The target is the chemotaxis phosphatase CheX-like domain-containing protein from Heliobacteriaceae.

Target sequence: MRNSLAGSTKEVLRSMAGILVDEQPCPVGGGFKTTCDYTGAMLVIGRRTAMITLSMNREAATLVVAYMTGISPTELGEDDVADGMAELVNMIAGSSKSSLVGTDFHFRITLPFVLVGENQHIVYKSKPVDRCRHYFAGDIEAILELVYLEG

Starting minibinder sequence: MEVRAEHRDGATVLALRIPVEPDSDRFVEIEAETEGPSAVRYGPDGDTSTRVEMTDDGVRRTRRPRLR

The predicted pose of the binder on its target:
Amino acid sequence: MRNSLAGSTKEVLRSMAGILVDEQPCPVGGGFKTTCDYTGAMLVIGRRTAMITLSMNREAATLVVAYMTGISPTELGEDDVADGMAELVNMIAGSSKSSLVGTDFHFRITLPFVLVGENQHIVYKSKPVDRCRHYFAGDIEAILELVYLEG
Amino acid sequence: MEVRAEHRDGATVLALRIPVEPDSDRFVEIEAETEGPSAVRYGPDGDTSTRVEMTDDGVRRTRRPRLR
């Protein structure tokens, strides 16, 4: 699941928005140059329950959604960008699910939600069992995180 | 999904309680924290979605027609 999601993220950004990124090591010391301003999120249910998040700063999210929709970045409202982030997460999870059909690693997706807030972070109250973070950089920066909530 | 909004130590906090399944008694609980206005958009519930936002003026809850 974790490697399939990273591959799907790169492919969905390329195919849906024409945006090229590669996975890179996360910056040391937590010194991300990008803030998490828009976060598309989704629960996925397989053998374990997990949260998928895809986070971008405001400029990156706006640009990605502009390319997805053909709408000028200056004409996109906050709700438009949020809707685009929800669609991205849905497509990433859906593409990953399709690649795992017929395996022991298949999972069910749920409806996405989107968090908006300058330099926002998430605190999980249901103690995480494991975390996997994928940092992407290229045309934009993005953070894909998978947080397992049950063993 | 249930959303509560509050101010905490100079931060805006959206507290989310997310059911694992539609009729489950199991939930995932998260908090989203930032120092300025924040919002969560979720749904649909039928032909509408829900937006909860926290601003300096307080909490606003809106049901909106589906945007997409």
């Amino acid at each position: 699941m974790r490697n399939s999601l990273a591959g799907s993220t790169k492919e969905v950004l390329r195919s849906m928005a024409g945006i090229l990124v590669d996975e890179q090591p996360c910056p040391v010391g937590g010194g991300f140059k990008t803030t998490c301003d828009y976060t598309g999120a989704m629960l996925v249910i397989g053998r374990r329950t997990a949260m998928i998040t895809l986070s971008m700063n405001r400029e990156a999210a706006t640009l990605v959604v502009a390319y997805m929709t053909g709408i000028s970045p200056t004409e996109l409202g906050e709700d438009d960008v949020a809707d685009g982030m929800a669609e991205l997460v849905n497509m990433i999870a859906g593409s990953s699910k399709s690649s795992l059909v017929g395996t022991d690693f298949h999972f069910r997706i749920t409806l996405p939600f989107v968090l908006v807030g300058e330099n926002q972070h998430i605190v999980y109250k249901s103690k995480p069992v494991d975390r996997c973070r994928h940092y992407f950089a290229g045309d934009i920066e993005a953070i894909l995180e998978l947080v397992y909530l049950e063993g | 999904m249930e959303v509560r909004a509050e101010h905490r130590d100079g931060a805006t906090v959206l507290a989310l309680r997310i059911p694992v399944e539609p009729d489950s008694d199991r939930f995932v609980e998260i908090e989203a924290e930032t120092e300025g206005p924040s919002a969560v958009r979720y749904g649909p519930d039928g032909d509408t979605s829900t937006r909860v936002e926290m601003t300096d003026d307080g909490v606003r809850r809106t049901r909106r027609p589906r945007l997409r």

Every structure and binding outcome here is computed, and none is measured by experiment.

## Mutant 1: positions 32 and 33

With the starting binder as the reference, what happens on swapping A to L at position 32 and E to S at position 33?

Result: Predicted affinity decreases sharply. In the reference, A32 rests against target L115 and Q120, while E33 packs against target H121 and pairs with its backbone. The mutant cannot be placed reliably on the target, so its contacts cannot tell us which swap is responsible.

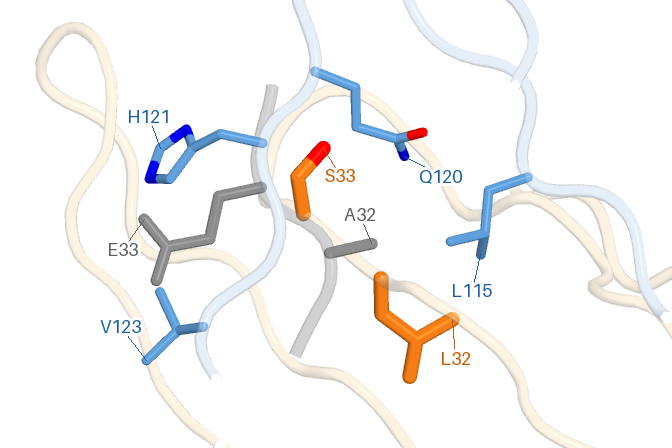
A to L at 32 and E to S at 33, laid onto the reference pose near target L115, Q120 and H121, with old side chains gray, new ones orange and target residues blue. The close-ups each come from a single predicted structure, whose polar contacts are dashed; the description keeps to bonds found in a majority of the models.

## Mutant 2: positions 26 and 30

How does the binder fare with R to N at position 26 and I to Y at position 30?

Result: It is expected to be a far weaker binder. R26 only grazes the target, and N26 makes no lasting contact. I30 nestles among target M51, F113, I122 and Y124. Tyrosine reaches these plus L115, but binder I18, A32 and E33 each lose a packing contact. Its larger, polar-tipped ring may crowd this hydrophobic patch, though the swap is not tested alone.

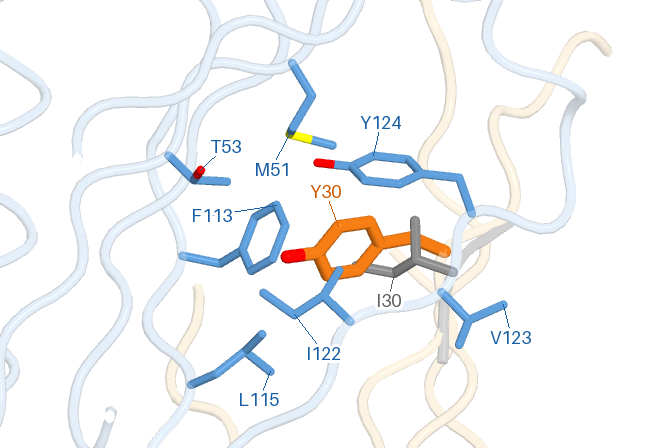
I to Y at 30, among target M51, F113, L115, I122 and Y124.

## Mutant 3: positions 19 and 68

What about P to M at position 19 with R to N at position 68?

Result: Predicted affinity is about the same, so the reference stays. Either residue at 19 merely brushes target L43. N68 gives up the salt bridge to target D80, suggesting that this charge pair at the binder's tip is dispensable.

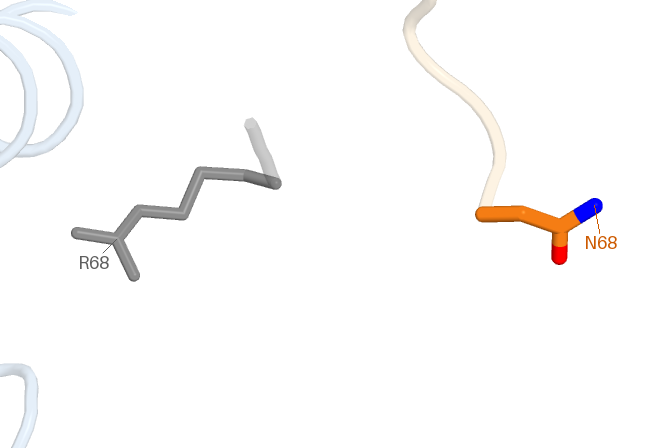
R to N at 68, with the old binder laid onto the new pose and no target residue near enough to draw.

## Mutant 4: position 26

Does R to V at position 26 matter on its own?

Result: The mutant comes out level in the prediction. This loop arginine hardly reaches target T49 and E150, and valine finds no regular partner. Such tolerance points toward position 30 as the likelier trouble in mutant 2.

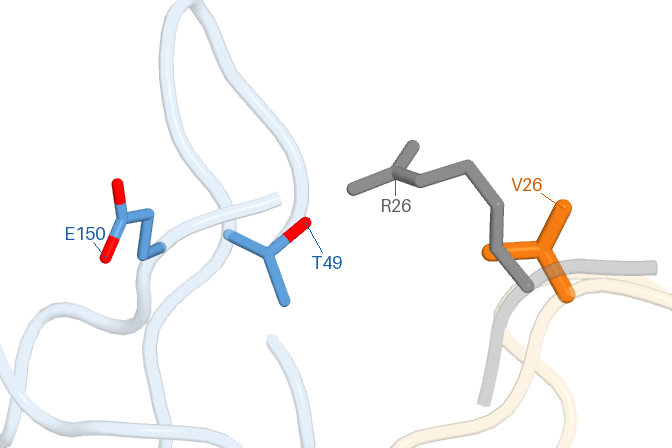
R to V at 26, near target T49 and E150.

## Mutant 5: position 20

What does a longer side chain do in V to L at position 20?

Result: Predicted binding hardly moves. V20 skims target L43, I45, T49 and R108, whereas L20 hydrogen-bonds to R108 through its backbone. Binder V40 and Y42 also gain packing against target F113, so added contacts need not mean a better prediction.

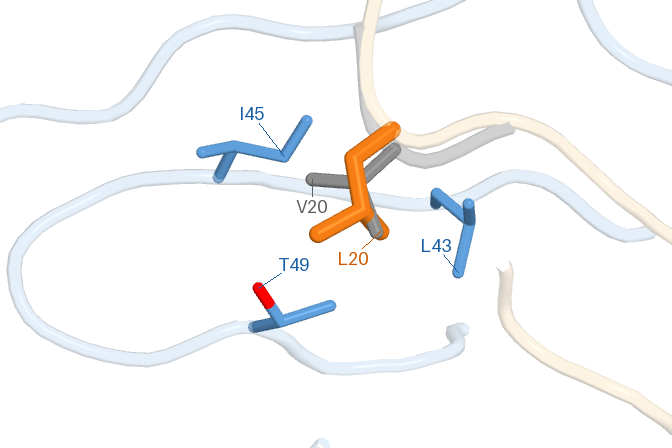
V to L at 20, beside target L43, I45 and T49.

## Mutant 6: positions 16 and 67

What follows from L to R at position 16 and L to F at position 67?

Result: The pair is predicted to impair binding severely. Unlike L67, F67 engages target D83 and G84. R16 still lies against target F113, as leucine does, but binder M1 loses its contact with that ring. A charge beside this hydrophobic surface is a plausible cause, although the swaps are not separated.

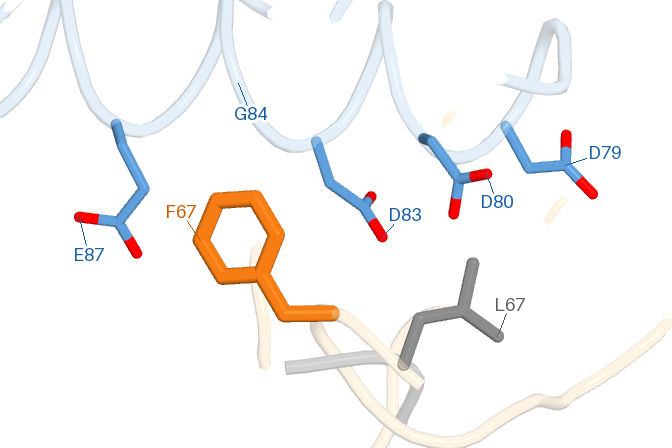
L to F at 67, near target D80, D83 and G84.

## Mutant 7: positions 33 and 44

Where do E to I at position 33 and P to Y at position 44 take us?

Result: Predicted affinity increases, and this mutant becomes the reference. I33 keeps the backbone pairing and packing with target H121, and its branched side chain suits a strand. Where P44 touches target L111, Y44 lies against A86 and P112 and hydrogen-bonds to D83. Removing proline also restores a backbone NH within a strand. Either swap could supply the gain.

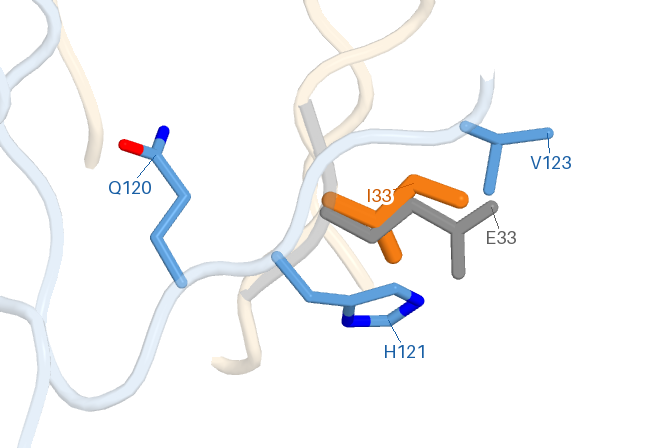
E to I at 33, beside target Q120, H121 and V123.

## Mutant 8: position 66

What is the effect of trimming R to A at position 66?

Result: Predicted affinity is essentially unchanged. R66 forms a salt bridge with target E87, while alanine only brushes target D83. Water may compete well enough for these charges that the bridge is worth little.

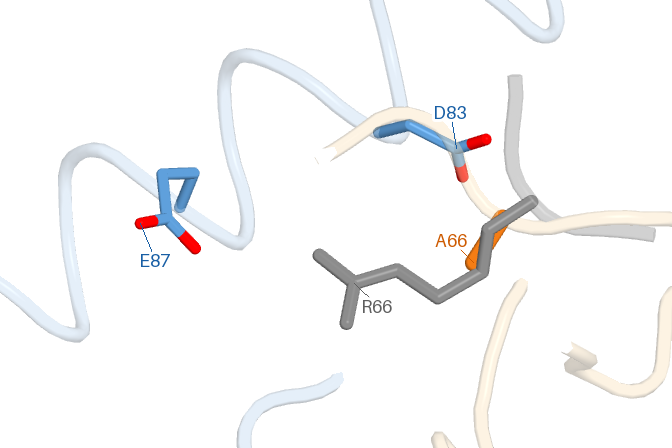
R to A at 66, near target D83 and E87.

## Mutant 9: positions 32 and 44

How do A to L at position 32 and Y to L at position 44 compare with the reference?

Result: The prediction is roughly a tie. L32 meets target L115 and Q120 just as alanine does, so leucine can fit here, despite mutant 1. L44 loses the hydrogen bond to target D83 and makes only glancing contacts, while binder D45 picks up target L111. The contacts do not clearly explain why losing the ring costs so little.

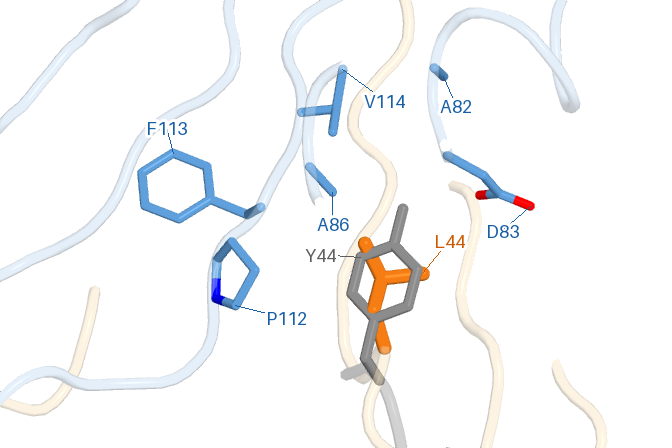
Y to L at 44, facing target D83, A86 and P112.

## Mutant 10: position 20

What if a charge enters the loop through V to D at position 20?

Result: The mutant is expected to bind about as well as the reference. Aspartate keeps valine's contact with target I45, though the backbone hydrogen bond to target R108 disappears. This position seems to ask little of its side chain.

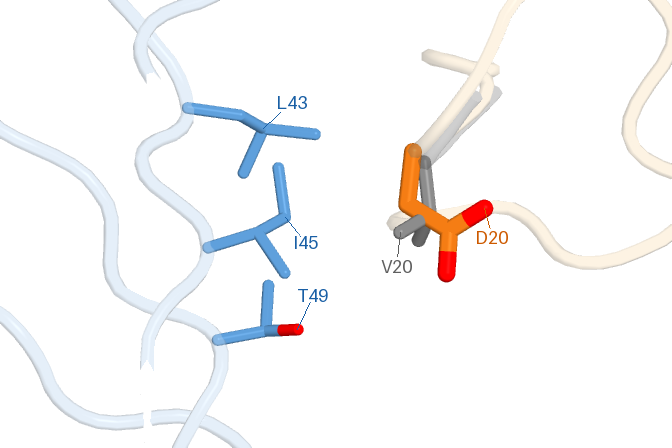
V to D at 20, beside target L43, I45 and T49.

## Mutant 11: position 41

What would you expect from R to A at position 41?

Result: This swap is predicted to improve binding, and it joins the reference. R41 forms salt bridges with target D79 and D83 and pairs with the backbone of V114, whereas alanine only grazes V114 and L115. Meanwhile, binder L16 gains packing with target L115, and binder T34 a hydrogen bond to target Q120. In the new reference, binder Y42 pairs with V114, so removing the long arginine may let the strand settle differently.

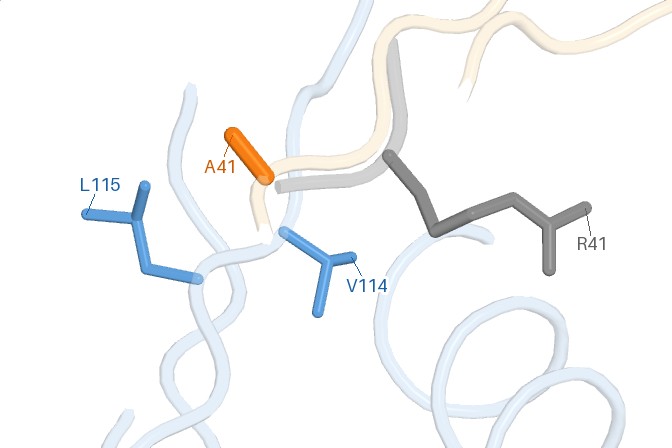
R to A at 41, with the old binder laid onto the new pose near target V114 and L115.

## Mutant 12: positions 18 and 30

Does side-chain branching matter in I to L at position 18 and I to L at position 30?

Result: Predicted affinity holds about steady. L18 keeps target F113 but loses L43, and L30 keeps target I122 and Y124 but loses M51 and F113. Hydrophobic residues of similar size appear adequate, even with less extensive packing.

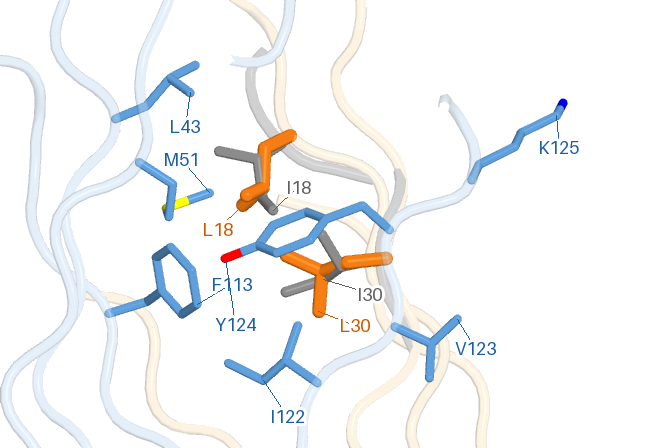
I to L at both 18 and 30, among target L43, M51, F113, I122 and Y124.

## Mutant 13: positions 29 and 33

What comes of E to Q at position 29 and I to V at position 33?

Result: Neither design leads in the prediction. Q29 stops packing against target K125 but retains the backbone pairing and extends it to S126. V33 holds target H121 as isoleucine does. Preserved strand pairing probably explains the tolerance.

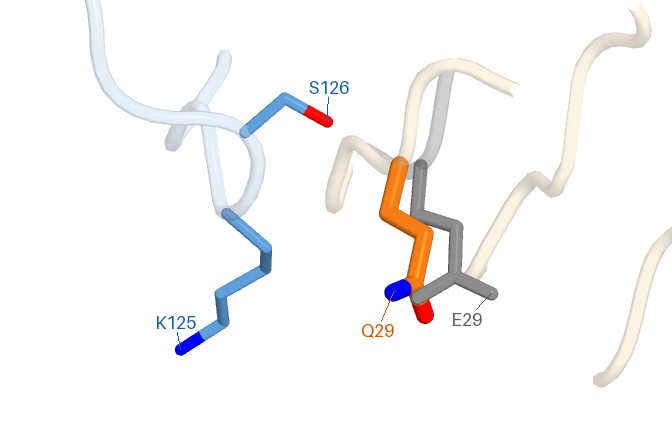
E to Q at 29, beside target K125 and S126.

## Mutant 14: positions 29 and 30

And E to D at position 29, combined with I to L at position 30?

Result: Expected binding strength is much the same. D29 keeps glutamate's contacts with target K125 and adds a salt bridge, while L30 again lets go of target M51 and F113. The effects may cancel, or both may be small.

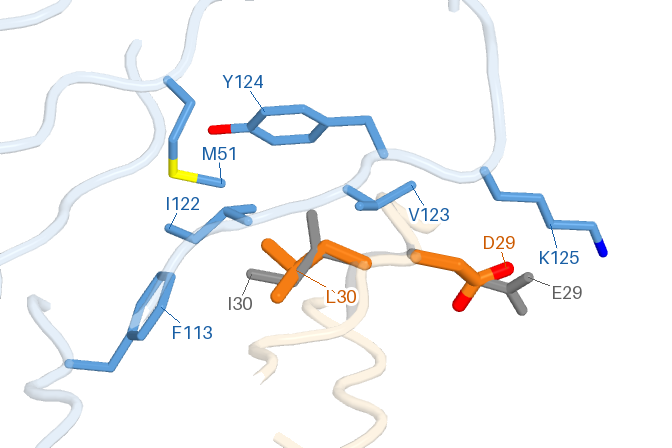
E to D at 29 and I to L at 30, near target M51, F113, Y124 and K125.

## Mutant 15: positions 30 and 67

How does the design respond to I to R at position 30 and L to Y at position 67?

Result: It comes out behind in the prediction. R30 retains target I122 and Y124 and loses M51 and F113, as the tolerated leucine does, so its charge may be the difference. Binder E29 also loses its pairing with target K125, and binder L16 its contact with F113. Y67 drops a backbone hydrogen bond to target D83 and could share the blame.

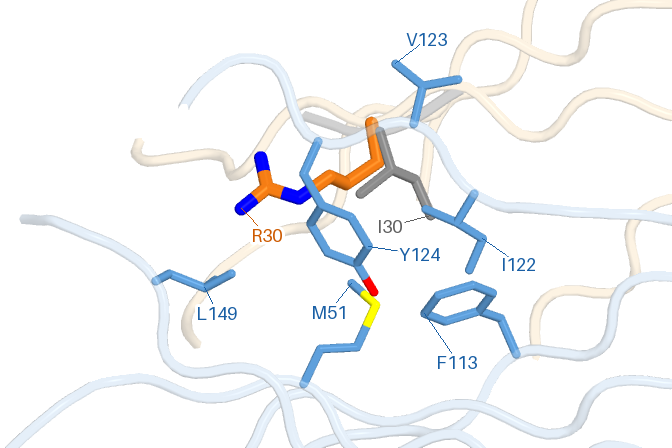
I to R at 30, among target M51, F113, I122 and Y124.

## Mutant 16: positions 42 and 67

What happens with Y to H at position 42 and L to R at position 67?

Result: There is little change in predicted affinity. H42 gives up tyrosine's hydrogen bonds to target E78 and D79 and its contact with V116. It still packs against target D79, A82 and V114 and keeps the backbone pairing, which may suffice. R67 loses the backbone bond to target D83, hinting that position 30 matters more in mutant 15.

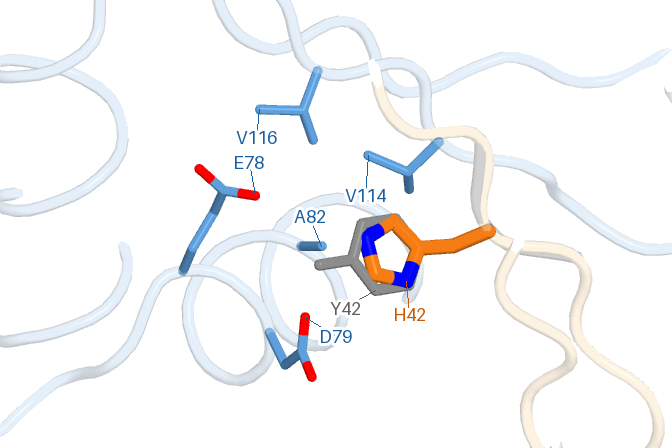
Y to H at 42, facing target E78, D79, A82, V114 and V116.

## Mutant 17: positions 34 and 49

Where would you rank T to S at position 34 with S to V at position 49?

Result: The mutant is expected to be a stronger binder and becomes the reference. S34 keeps the contact with target G117 and the hydrogen bond to Q120, while packing against target Q120 and E118 passes to binder A32 and E35. V49 lightly touches target D83, where serine has no stable contact, and binder Y44 gains backbone pairing with target P112. The strands may seat better, but neither swap can take sole credit.

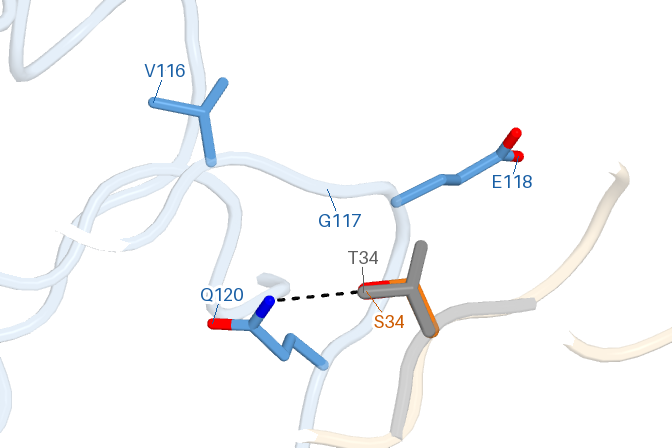
T to S at 34, beside target G117, E118 and Q120.

## Mutant 18: positions 44 and 66

What do Y to F at position 44 and R to L at position 66 bring?

Result: Predicted affinity stays about level, and the reference stands. F44 loses tyrosine's hydrogen bonds to target A82 and D83 but keeps its packing and its pairing with target P112, so the hydroxyl appears optional. L66 rests against target D83, which arginine only skims.

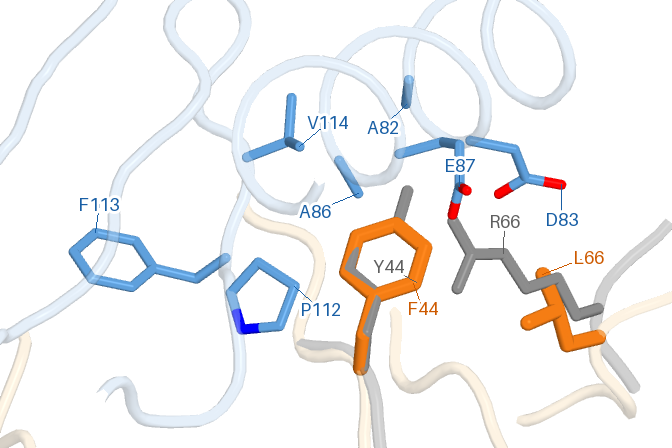
Y to F at 44 and R to L at 66, near target A82, D83, A86 and P112.

## What the predictions favor

The best design is mutant 17, whose predicted affinity is far above that of the start. It carries E to I at position 33, T to S at position 34, R to A at position 41, P to Y at position 44 and S to V at position 49.

Final sequence: MEVRAEHRDGATVLALRIPVEPDSDRFVEIEAISEGPSAVAYGYDGDTVTRVEMTDDGVRRTRRPRLR

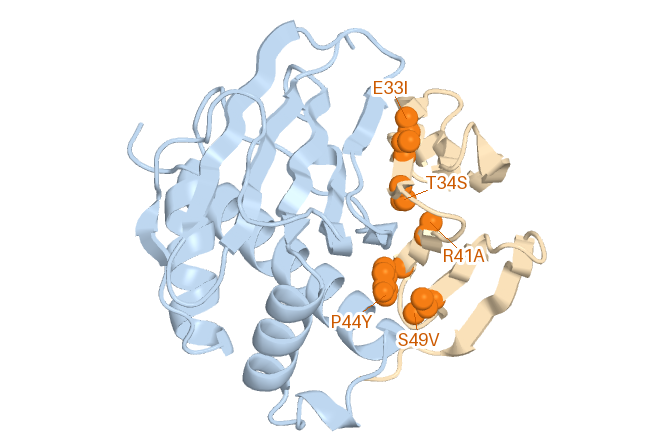
The final complex, with the target pale blue, the binder pale orange and side chains that differ from the start as orange spheres.

The predictions favor a binder that pairs backbones with two stretches of the target. Binder positions 29, 31 and 33 meet target K125, V123 and H121, while positions 40, 42 and 44 meet target V116, V114 and P112. Isoleucine or valine suits 33, and alanine is preferred to arginine at 41. Rings at 42 and 44 span the target's strand and neighboring helix, although leucine is tolerated at 44. Serine at 34 and valine at 49 are favored as a pair.

Binder positions 16, 18 and 30 cover the hydrophobic patch around target F113 and appear to need medium-sized aliphatic side chains. Binder R51 and R64 complement the acidic helix around target D79, but the salt bridges from 66 and 68 seem expendable, and loop position 20 is permissive.

The predictions argue against arginine at 16 or 30, tyrosine at 30, and serine at 33 alongside leucine at 32, though each warning rests on a double swap.